The target is a thioesterase domain-containing protein: MIDKLAAALPTTQAKRDTTALLKGVPFAAFLGVRLELAGDELTAHLPFAPHLIGNPMIPALHGGVIGAFMEITAMAQLALHKNFEQAPKPIDVTVQYLRSGRAEETYARAIVNRVGRTVANVEVTAWQDQIAHPIATLQAHFLLA

The starting antibody Fv, with VH and VL each numbered sequentially, is: VH: QVQLKQSDAELVKPGASVKISCKASGYDFTDYSMHWVKQKPEQGLDWIGYIDPNNGYTKYNEKFKDKVTLTADKSSSTASMHLNSLTSEDSAVYFCKRGLFGPPYWGQGTTLTVSS VL: DILMTQSHKFMSTSVGDRVSITCKASQDLQTYVAWYQQKPGRSPKVLIYSASKRHTGVPDRFTGSGSGTDFTLTISNVQSEDLTDYFCQQYLSTPVTFGVGTKLELK

Co-folded model of the target and the binder:
């Protein structure tokens, strides 16, 4: 996954080939994840689709879907930051589910706090209407090469 | 090169319906949502909604949900906006736009004039 | 809906001047703001994204600043081709919303 993301990105930021980033990630395609890159700003978009529902009574998005969406966002942001010979592996992933995701589109943005030689730290915020009122957050450390 | 080419200007009578099209080229049409924006002089720009060409999912600004229907045809890489029950308030320039975030790909605009 | 307010519909300036166009949001946007230039009969052209980052090919006399609820587009050394419309857009959430615009005119 991350190796294909890294290979797709290194050439230039002027190339808006964010879709190539995800083509090697079948689960991202199943979720319908889109990445929009404006200059160096990456915003991830999870369009709503009925197969994303975990609790049909509310309805609410599946927590696993939201978690996977944030992890994909973190990896994509990390791939913009550095070329990797091997896919980074998550070492420590903490997800906080703050409120139910409605049957609506979801957005995410990641911040790379540090990219060391062997470890990277990435934070993700996911929201639906306002970033100040997220539905979930993720913090992770990734083992690099 | 990414290009969004919209259909020609329309002059229509009140009560009619119209279809405005937006043909995409230079990228995989199904990889980005297509957004629509209405512009009236001195009232600025209004976001109408979007369609996901991959699965047909749509979202509408509440202001437009009873006025507008969005469609997409993968085989022709064409998104379309259908406006019904036209009134003079629908006279505007309508733009298609690739994606929600980040700029730079707008269609050239389609002028709709609703005149009795 | 997030309201984007541009307090001046018109601003007068001279070639060579420095002018600042402001935009206020009804809620915290962090930096999810873009600025557009639009010439008559043309589609909008992005100048600034992420509140302060210049889009590719935009002259450096255009600068954006601000965060939260208060945003500014500054044009230094105004050129005659800059005498047109400018508007802000929030892209934090849907519905995305726009300021009504500020028309920059020759004094």
């Amino acid at each position: 996954m991350i190796d294909k993301l890294a290979a797709a990105l290194p050439t230039t930021q002027a190339k808006r080939d964010t879709t190539a980033l995800l083509k090697g990630v079948p689960f991202a395609a199943f979720l319908g994840v889109r990445l929009e890159l404006a200059g160096d700003e990456l915003t991830a978009h999870l369009p709503f689709a009925p197969h994303l529902i975990g609790n049909p009574m509310i309805p609410a998005l599946h927590g696993g879907v939201i978690g996977a969406f944030m992890e994909i966002t973190a990896m994509a942001q990390l791939a913009l930051h550095k070329n990797f010979e091997q896919a980074p592996k998550p070492i420590d992933v903490t997800v906080q589910y703050l409120r139910s995701g409605r049957a609506e589109e979801t957005y995410a943005r990641a911040i790379v706090n540090r990219v060391g030689r062997t470890v990277a730290n990435v934070e993700v915020t996911a929201w639906q209407d306002q970033i100040a009122h997220p539905i979930a957050t993720l913090q992770a450390h990734f083992l690099l090469a | 090169q990414v290009q969004l080419k919209q259909s020609d200007a329309e002059l229509v009578k009140p009560g009619a319906s119209v279809k405005i099209s937006c043909k995409a080229s230079g990228y995989d049409f199904t990889d980005y949502s297509m957004h629509w924006v209405k512009q009236k002089p001195e009232q600025g720009l209004d976001w109408i909604g979007y369609i996901d060409p991959n699965n047909g999912y749509t979202k509408y600004n509440e202001k437009f949900k009873d006025k507008v229907t969005l469609t997409a045809d993968k085989s022709s890489s064409t998104a379309s906006m259908h406006l019904n029950s036209l009134t003079s308030e629908d006279s505007a320039v309508y733009f298609c736009k690739r994606g929600l975030f980040g700029p730079p790909y707008w269609g050239q605009g389609t002028t709709l004039t609703v005149s009795s | 809906d997030i309201l984007m307010t541009q307090s001046h519909k018109f601003m007068s300036t001279s070639v060579g001047d420095r002018v600042s166009i402001t935009c206020k949001a009804s809620q915290d946007l962090q930096t999810y703001v873009a600025w557009y230039q639009q010439k008559p009969g043309r589609s909008p052209k992005v100048l600034i994204y992420s509140a302060s980052k210049r889009h590719t090919g935009v002259p450096d006399r255009f600068t954006g600043s601000g965060s939260g609820t208060d945003f500014t587009l500054t044009i230094s050394n105004v050129q005659s081709e800059d005498l047109t419309d400018y508007f802000c857009q929030q892209y934090l959430s849907t519905p995305v919303t726009f300021g009504v615009g500020t028309k920059l005119e020759l004094k």

All structures and effects on binding described here are computer predictions, not measurements.

## VH D52Y and F101L

VH D52 forms a salt bridge with target R34, while VH F101 rests against target E36, T43 and Y107 and hydrogen-bonds to E36 through its backbone. What happens with D52Y and F101L together?

The pair is expected to hurt, so the starting design remains the parent. The candidate has no reliable placement on the target. Losing the charge or the aromatic ring could be responsible, but their effects cannot be separated.

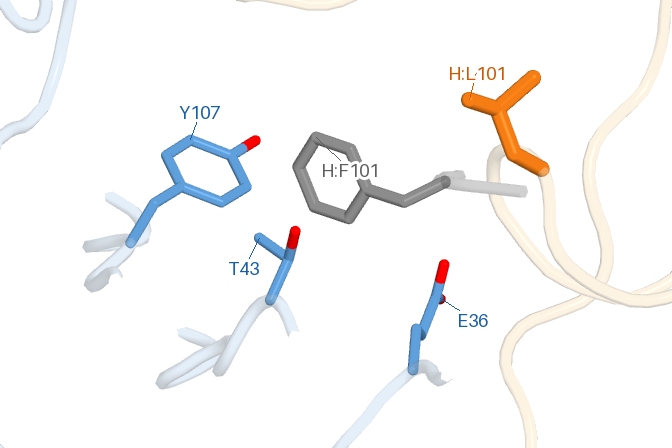
VH F101L, overlaid on the parent's pose, is shown with the old side chain gray, the new one orange, and target E36, T43 and Y107 blue. The close-ups each come from a single predicted structure, whose polar contacts are dashed; the text goes by what most predictions agree on, which may be fewer bonds.

## VH Y105D

VH Y105, in CDR-H3, has no lasting contact with the target. Does Y105D matter?

It does: the substitution is expected to hurt and is dropped. The binding pose becomes uncertain, and direct contacts do not explain why. The tyrosine may help support its own loop.

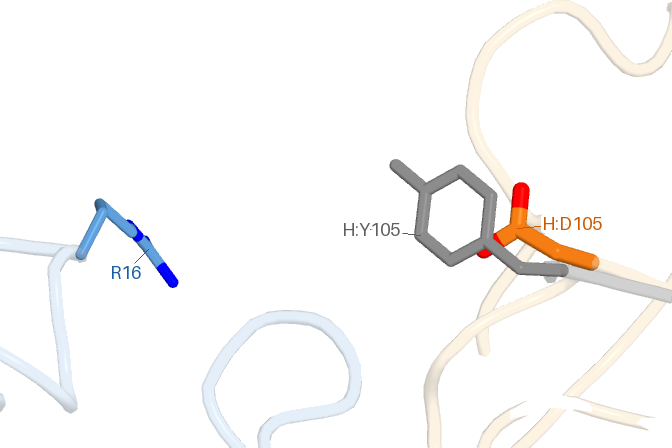
VH Y105D is shown with target R16.

## VL S50N

In CDR-L2, VL S50 hydrogen-bonds to target E41. How does S50N, with a longer polar side chain, compare?

Asparagine is expected to hurt, and serine stays. No dependable picture of the complex emerges, but a short hydroxyl may suit the distance to E41 better than an amide does.

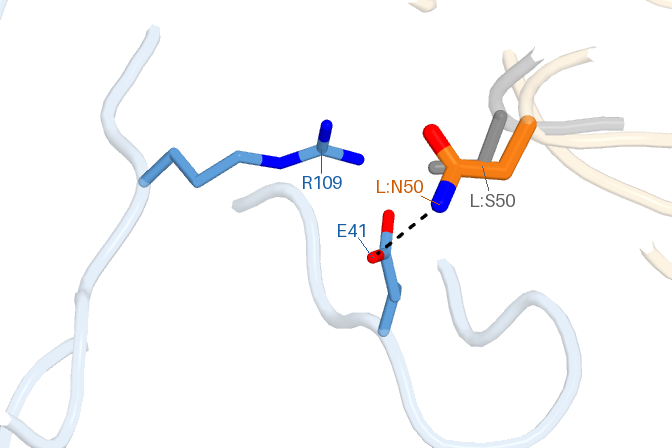
VL S50N appears beside target E41 and R109.

## VH G99A

VH G99, in CDR-H3, only grazes target E36. What does the extra methyl group of G99A do?

It is expected to hurt, leaving the candidate without a clear pose, and the parent stands. Glycine takes little room and permits unusual backbone angles, either of which this loop may need.

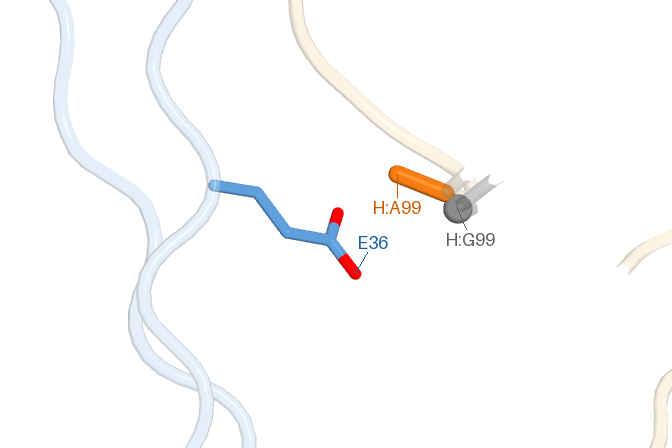
VH G99A is drawn with target E36.

## VH D31T and Y50F

The backbone of VH D31 hydrogen-bonds to target R34, and VH Y50 lightly brushes target H45, P47 and E105. D31T removes a charge and Y50F a hydroxyl. How does the combination fare?

Together they are expected to hurt, and neither is kept. The new contacts cannot be established. Weaker attraction to R34 or the loss of a hydrogen-bond donor near E105 could contribute.

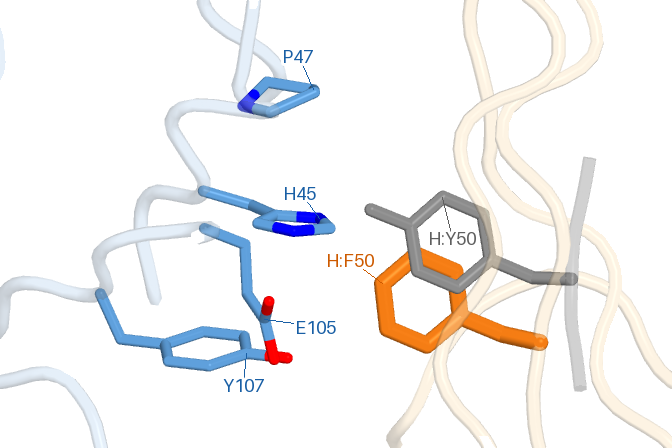
VH Y50F is shown among target H45, P47, E105 and Y107.

## VH D31S and VL S50E

VH D31 meets target R34 through its backbone, and VL S50 hydrogen-bonds to target E41. What if VH D31S removes an acid while VL S50E adds one?

The exchange is expected to hurt and is set aside. The pose is unresolved, though a glutamate beside target E41 would plausibly be repelled. This candidate cannot show which substitution is at fault.

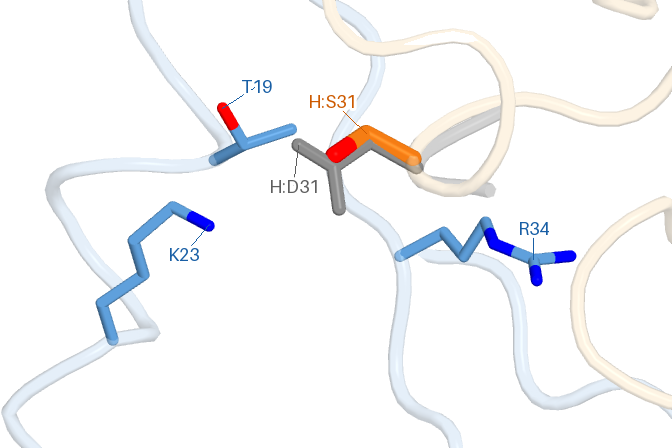
VH D31S is overlaid on the parent's pose with target T19, K23 and R34.

## VH R98S

At the base of CDR-H3, VH R98 makes no persistent target contact. What follows from shortening it with R98S?

The change is expected to hurt, so arginine remains. The antibody has no well-defined position on the target, and no lost contact accounts for that. An internal role in shaping the loop is possible.

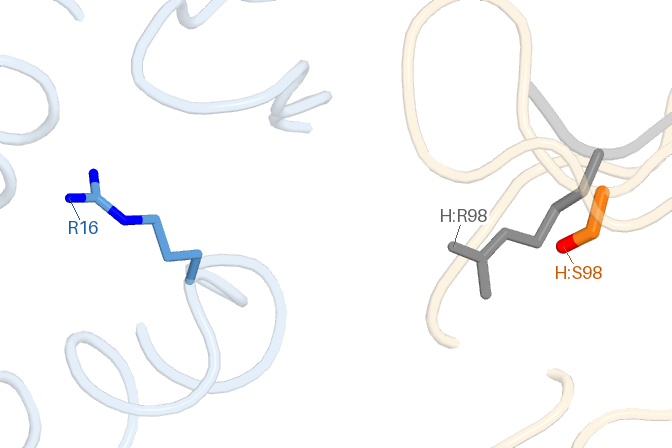
VH R98S appears with target R16.

## VH N54W and G99E

VH N54 just reaches target R34, and VH G99 skims target E36. How do the larger side chains of N54W and G99E affect the design?

They are expected to hurt, yield no trustworthy pose and are discarded. Glutamate could repel E36 or, like alanine, disturb a loop that needs glycine. The bulky tryptophan may also play a part.

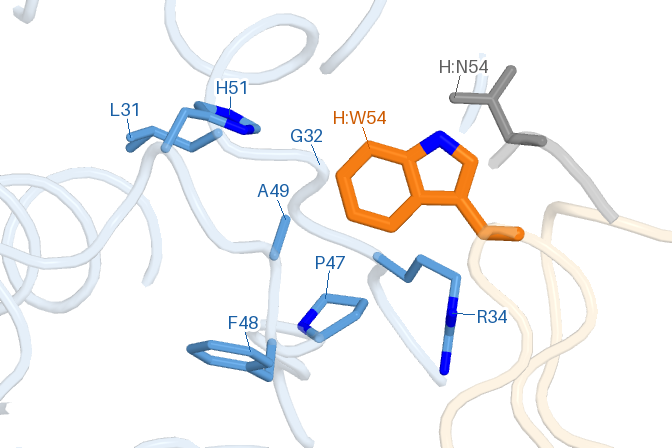
VH N54W is shown with nearby target residues including R34, P47, F48 and H51.

## VH D52N and L100T

VH D52 pairs with the positive charge of target R34. VH L100 leans on target Y107 and hydrogen-bonds through its backbone to target E36. What comes of neutralizing one with D52N and making the other smaller and more polar with L100T?

This pair is expected to help greatly, and the candidate becomes the parent. VH N52 loses the salt bridge and only grazes target P47. VH T100 keeps the backbone bond and now lies against target H45.

Nearby, VH F101 trades its side-chain contact with target E36 for one with W127. The backbones of VH G102 and VL Y91 gain hydrogen bonds to target E36 and R109, respectively, while VL Y32 loses its bond to R109. The loops may settle into a better fit, though neither substitution can take the credit alone.

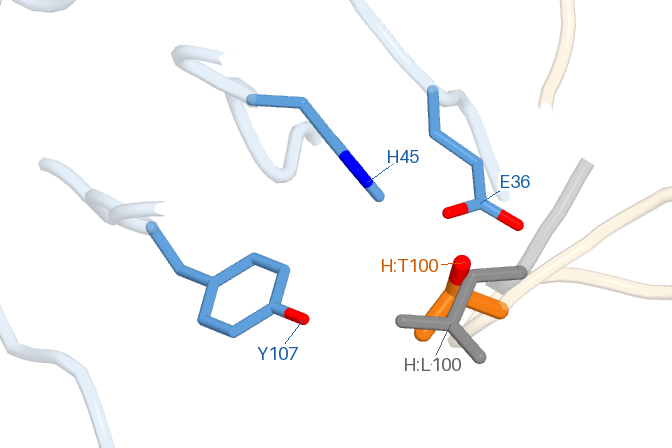
VH L100T is drawn with target E36, H45 and Y107.

## VL L92Q

In CDR-L3, VL L92 sits against target I131 and makes a backbone hydrogen bond to target R109. What is the effect of making it polar with L92Q?

Glutamine is expected to hurt badly, so leucine stays. VL Q92 still touches I131, and VL S93 and T94 gain contacts with target Q130 and D129, but VH G102 loses its bond to target E36. A hydrophobic side chain is probably the better partner for isoleucine.

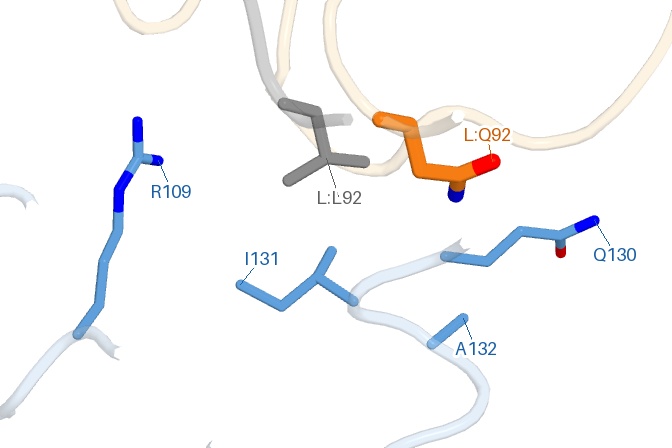
VL L92Q is shown with target R109, Q130, I131 and A132.

## VL Y32E

The ring of VL Y32, in CDR-L1, lies against target E41 and R109. How does Y32E fare beside these opposite charges?

It is expected to hurt severely and is rejected, with no credible pose to inspect. Any attraction to R109 is probably outweighed by losing the ring's broad surface or by repulsion from E41.

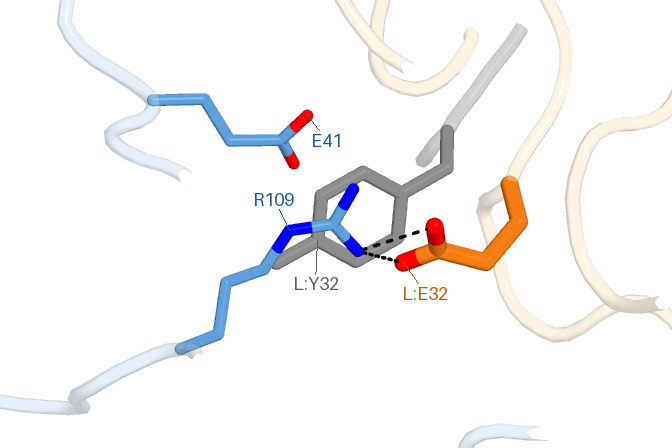
VL Y32E appears with target E41 and R109.

## VH D31S

In the current parent, VH D31 in CDR-H1 holds target R34 by a salt bridge as well as a backbone hydrogen bond. What does D31S do alone?

Serine is expected to hurt a great deal, and aspartate is retained. The binding arrangement becomes unclear. Serine could preserve a backbone bond but cannot form a salt bridge, which suggests that the charge matters.

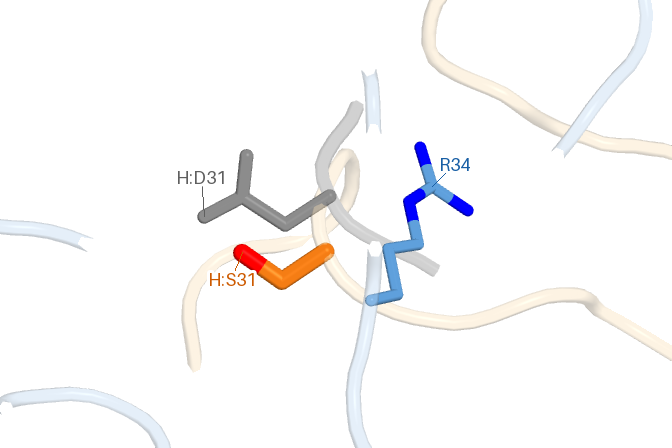
VH D31S is drawn beside target R34.

## VH S33N

VH S33, also in CDR-H1, makes only glancing contact with target E105. What changes with S33N?

The substitution is expected to help, and it joins VH D52N and L100T in a new parent. VH N33 hydrogen-bonds to both target R34 and E105. VH N52 also gains a bond to R34, VH F101 settles back against target E36, and VL S93 meets target Q130. An amide can both accept and donate hydrogen bonds, which likely suits a position between opposite charges.

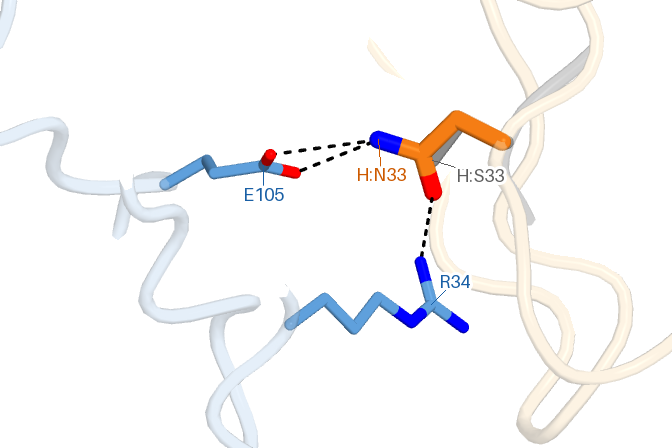
VH S33N is shown with target R34 and E105.

## VH N54S and F101W

VH N54 has marginal contact with target R34. VH F101 now nestles among target E36, T43, H45, Y107 and W127, with its backbone bonded to E36. What if N54S shrinks the first while F101W enlarges the second?

The combination is expected to hurt, leaving the parent in place. VH S54 still only brushes R34. VH W101 keeps the old contacts, reaches target R109 and hydrogen-bonds to H45, so the contacts offer no clear reason for the decline.

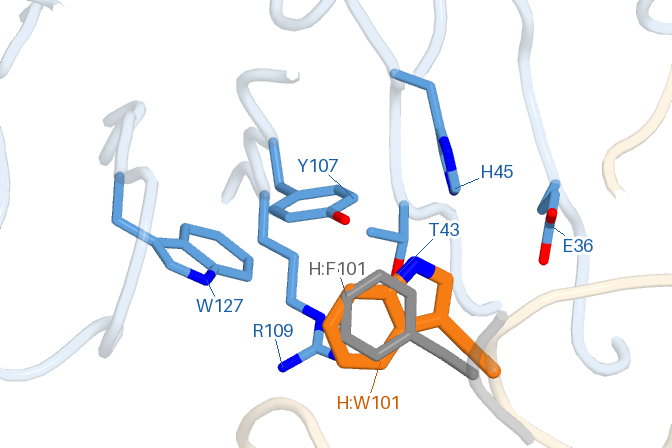
VH F101W, from the pair with VH N54S, is shown among target E36, T43, H45, Y107, R109 and W127.

## VH F101W

The parent's VH F101 touches target E36, T43, H45, Y107 and W127. How does F101W behave by itself?

Alone it is expected to hurt substantially, and phenylalanine stays. Tryptophan keeps the backbone bond to E36 and adds a hydrogen bond to H45, but its side chain no longer rests on E36. VL Y91 and T94 also lose close packing with target E41 and Y107, respectively. In this setting, the larger ring may unsettle the neighboring VL contacts.

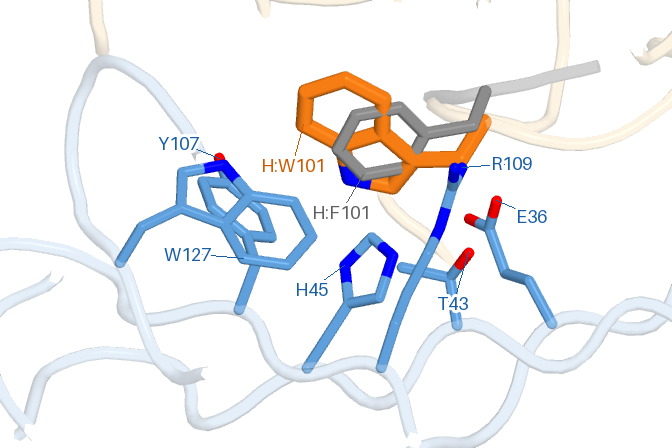
VH F101W alone is drawn with target E36, T43, H45, Y107, R109 and W127.

## VH F101W and VL P95R

VH F101 occupies that same patch around target Y107, whereas VL P95 in CDR-L3 has no consistent target contact. What happens when VH F101W comes with VL P95R?

The pair is expected to make little difference and is not adopted. VH W101 loses side-chain contact with target E36, and VL R95 finds no steady partner. VL Y32 moves from target E41 and R109 to I131, VL T94 gains a backbone bond with target D129, and VH T30 loses its bond to target R34. Comparison with F101W alone suggests that P95R offsets the tryptophan's cost, perhaps by letting CDR-L3 adjust.

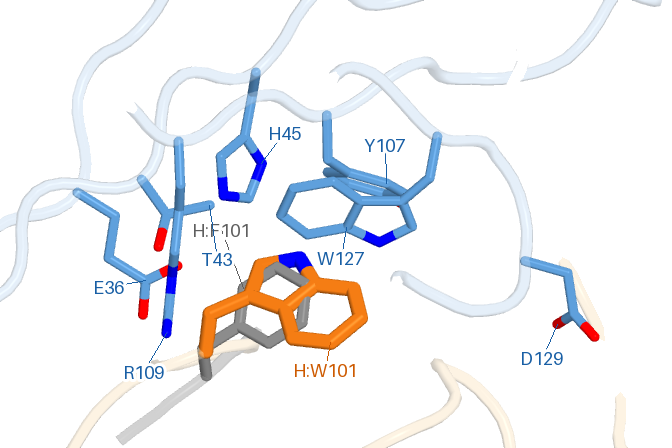
VH F101W, from the pair with VL P95R, appears with target residues including H45, Y107, W127 and D129.

## VL Y91Q

VL Y91, in CDR-L3, presses against target E41 and hydrogen-bonds to it, while its backbone bonds to target R109. Where does Y91Q leave the design?

This substitution is expected to hurt sharply and is not kept. VL Q91 retains the backbone bond but loses both interactions with E41. Contacts made by VL Y32, VL L92 and VH F101 also slip, although VL K53 gains a salt bridge to E41. The tyrosine probably both engages E41 and braces its neighbors.

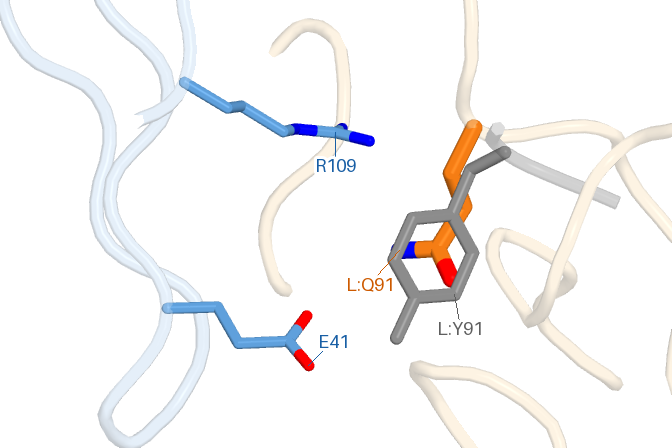
VL Y91Q is shown with target E41 and R109.

## What this target wants from a binder

The best design carries VH S33N, D52N and L100T: VH: QVQLKQSDAELVKPGASVKISCKASGYDFTDYNMHWVKQKPEQGLDWIGYINPNNGYTKYNEKFKDKVTLTADKSSSTASMHLNSLTSEDSAVYFCKRGTFGPPYWGQGTTLTVSS VL: DILMTQSHKFMSTSVGDRVSITCKASQDLQTYVAWYQQKPGRSPKVLIYSASKRHTGVPDRFTGSGSGTDFTLTISNVQSEDLTDYFCQQYLSTPVTFGVGTKLELK

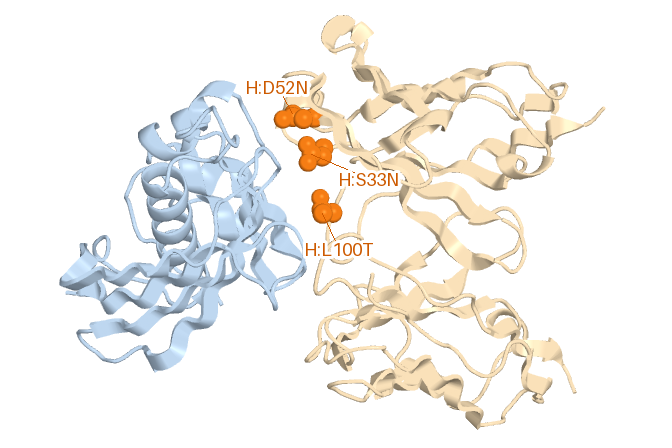
The final complex is shown with the target pale blue, the binder pale orange and the side chains that differ from the start as orange spheres.

Together these substitutions are expected to help greatly relative to the start, although the modelled interface is only moderately certain.

Around target R34 and E105, the predictions favor compact hydrogen-bonding side chains: aspartate at VH 31 and asparagine at VH 33 and 52. The support for VH N52 comes only jointly with VH T100. In CDR-H3, they favor backbone bonds from VH T100 and F101 to target E36, with the phenylalanine ring against target T43, H45, Y107 and W127. Tryptophan there at best breaks even, and only with a second substitution.

On VL, the predictions prefer tyrosines at 32 and 91 beside target E41 and R109, a small hydroxyl at 50 for E41, and hydrophobic leucine at 92 for target I131. VL K53 pairs with target D40 and VH Y57 rests on target F48, though neither position is varied.

The predictions argue against adding acids near target E36 or E41, replacing those VL tyrosines or that leucine with flexible polar side chains, and enlarging VH G99. They also favor keeping VH R98 and Y105, which appear to matter even without steady contact with the target.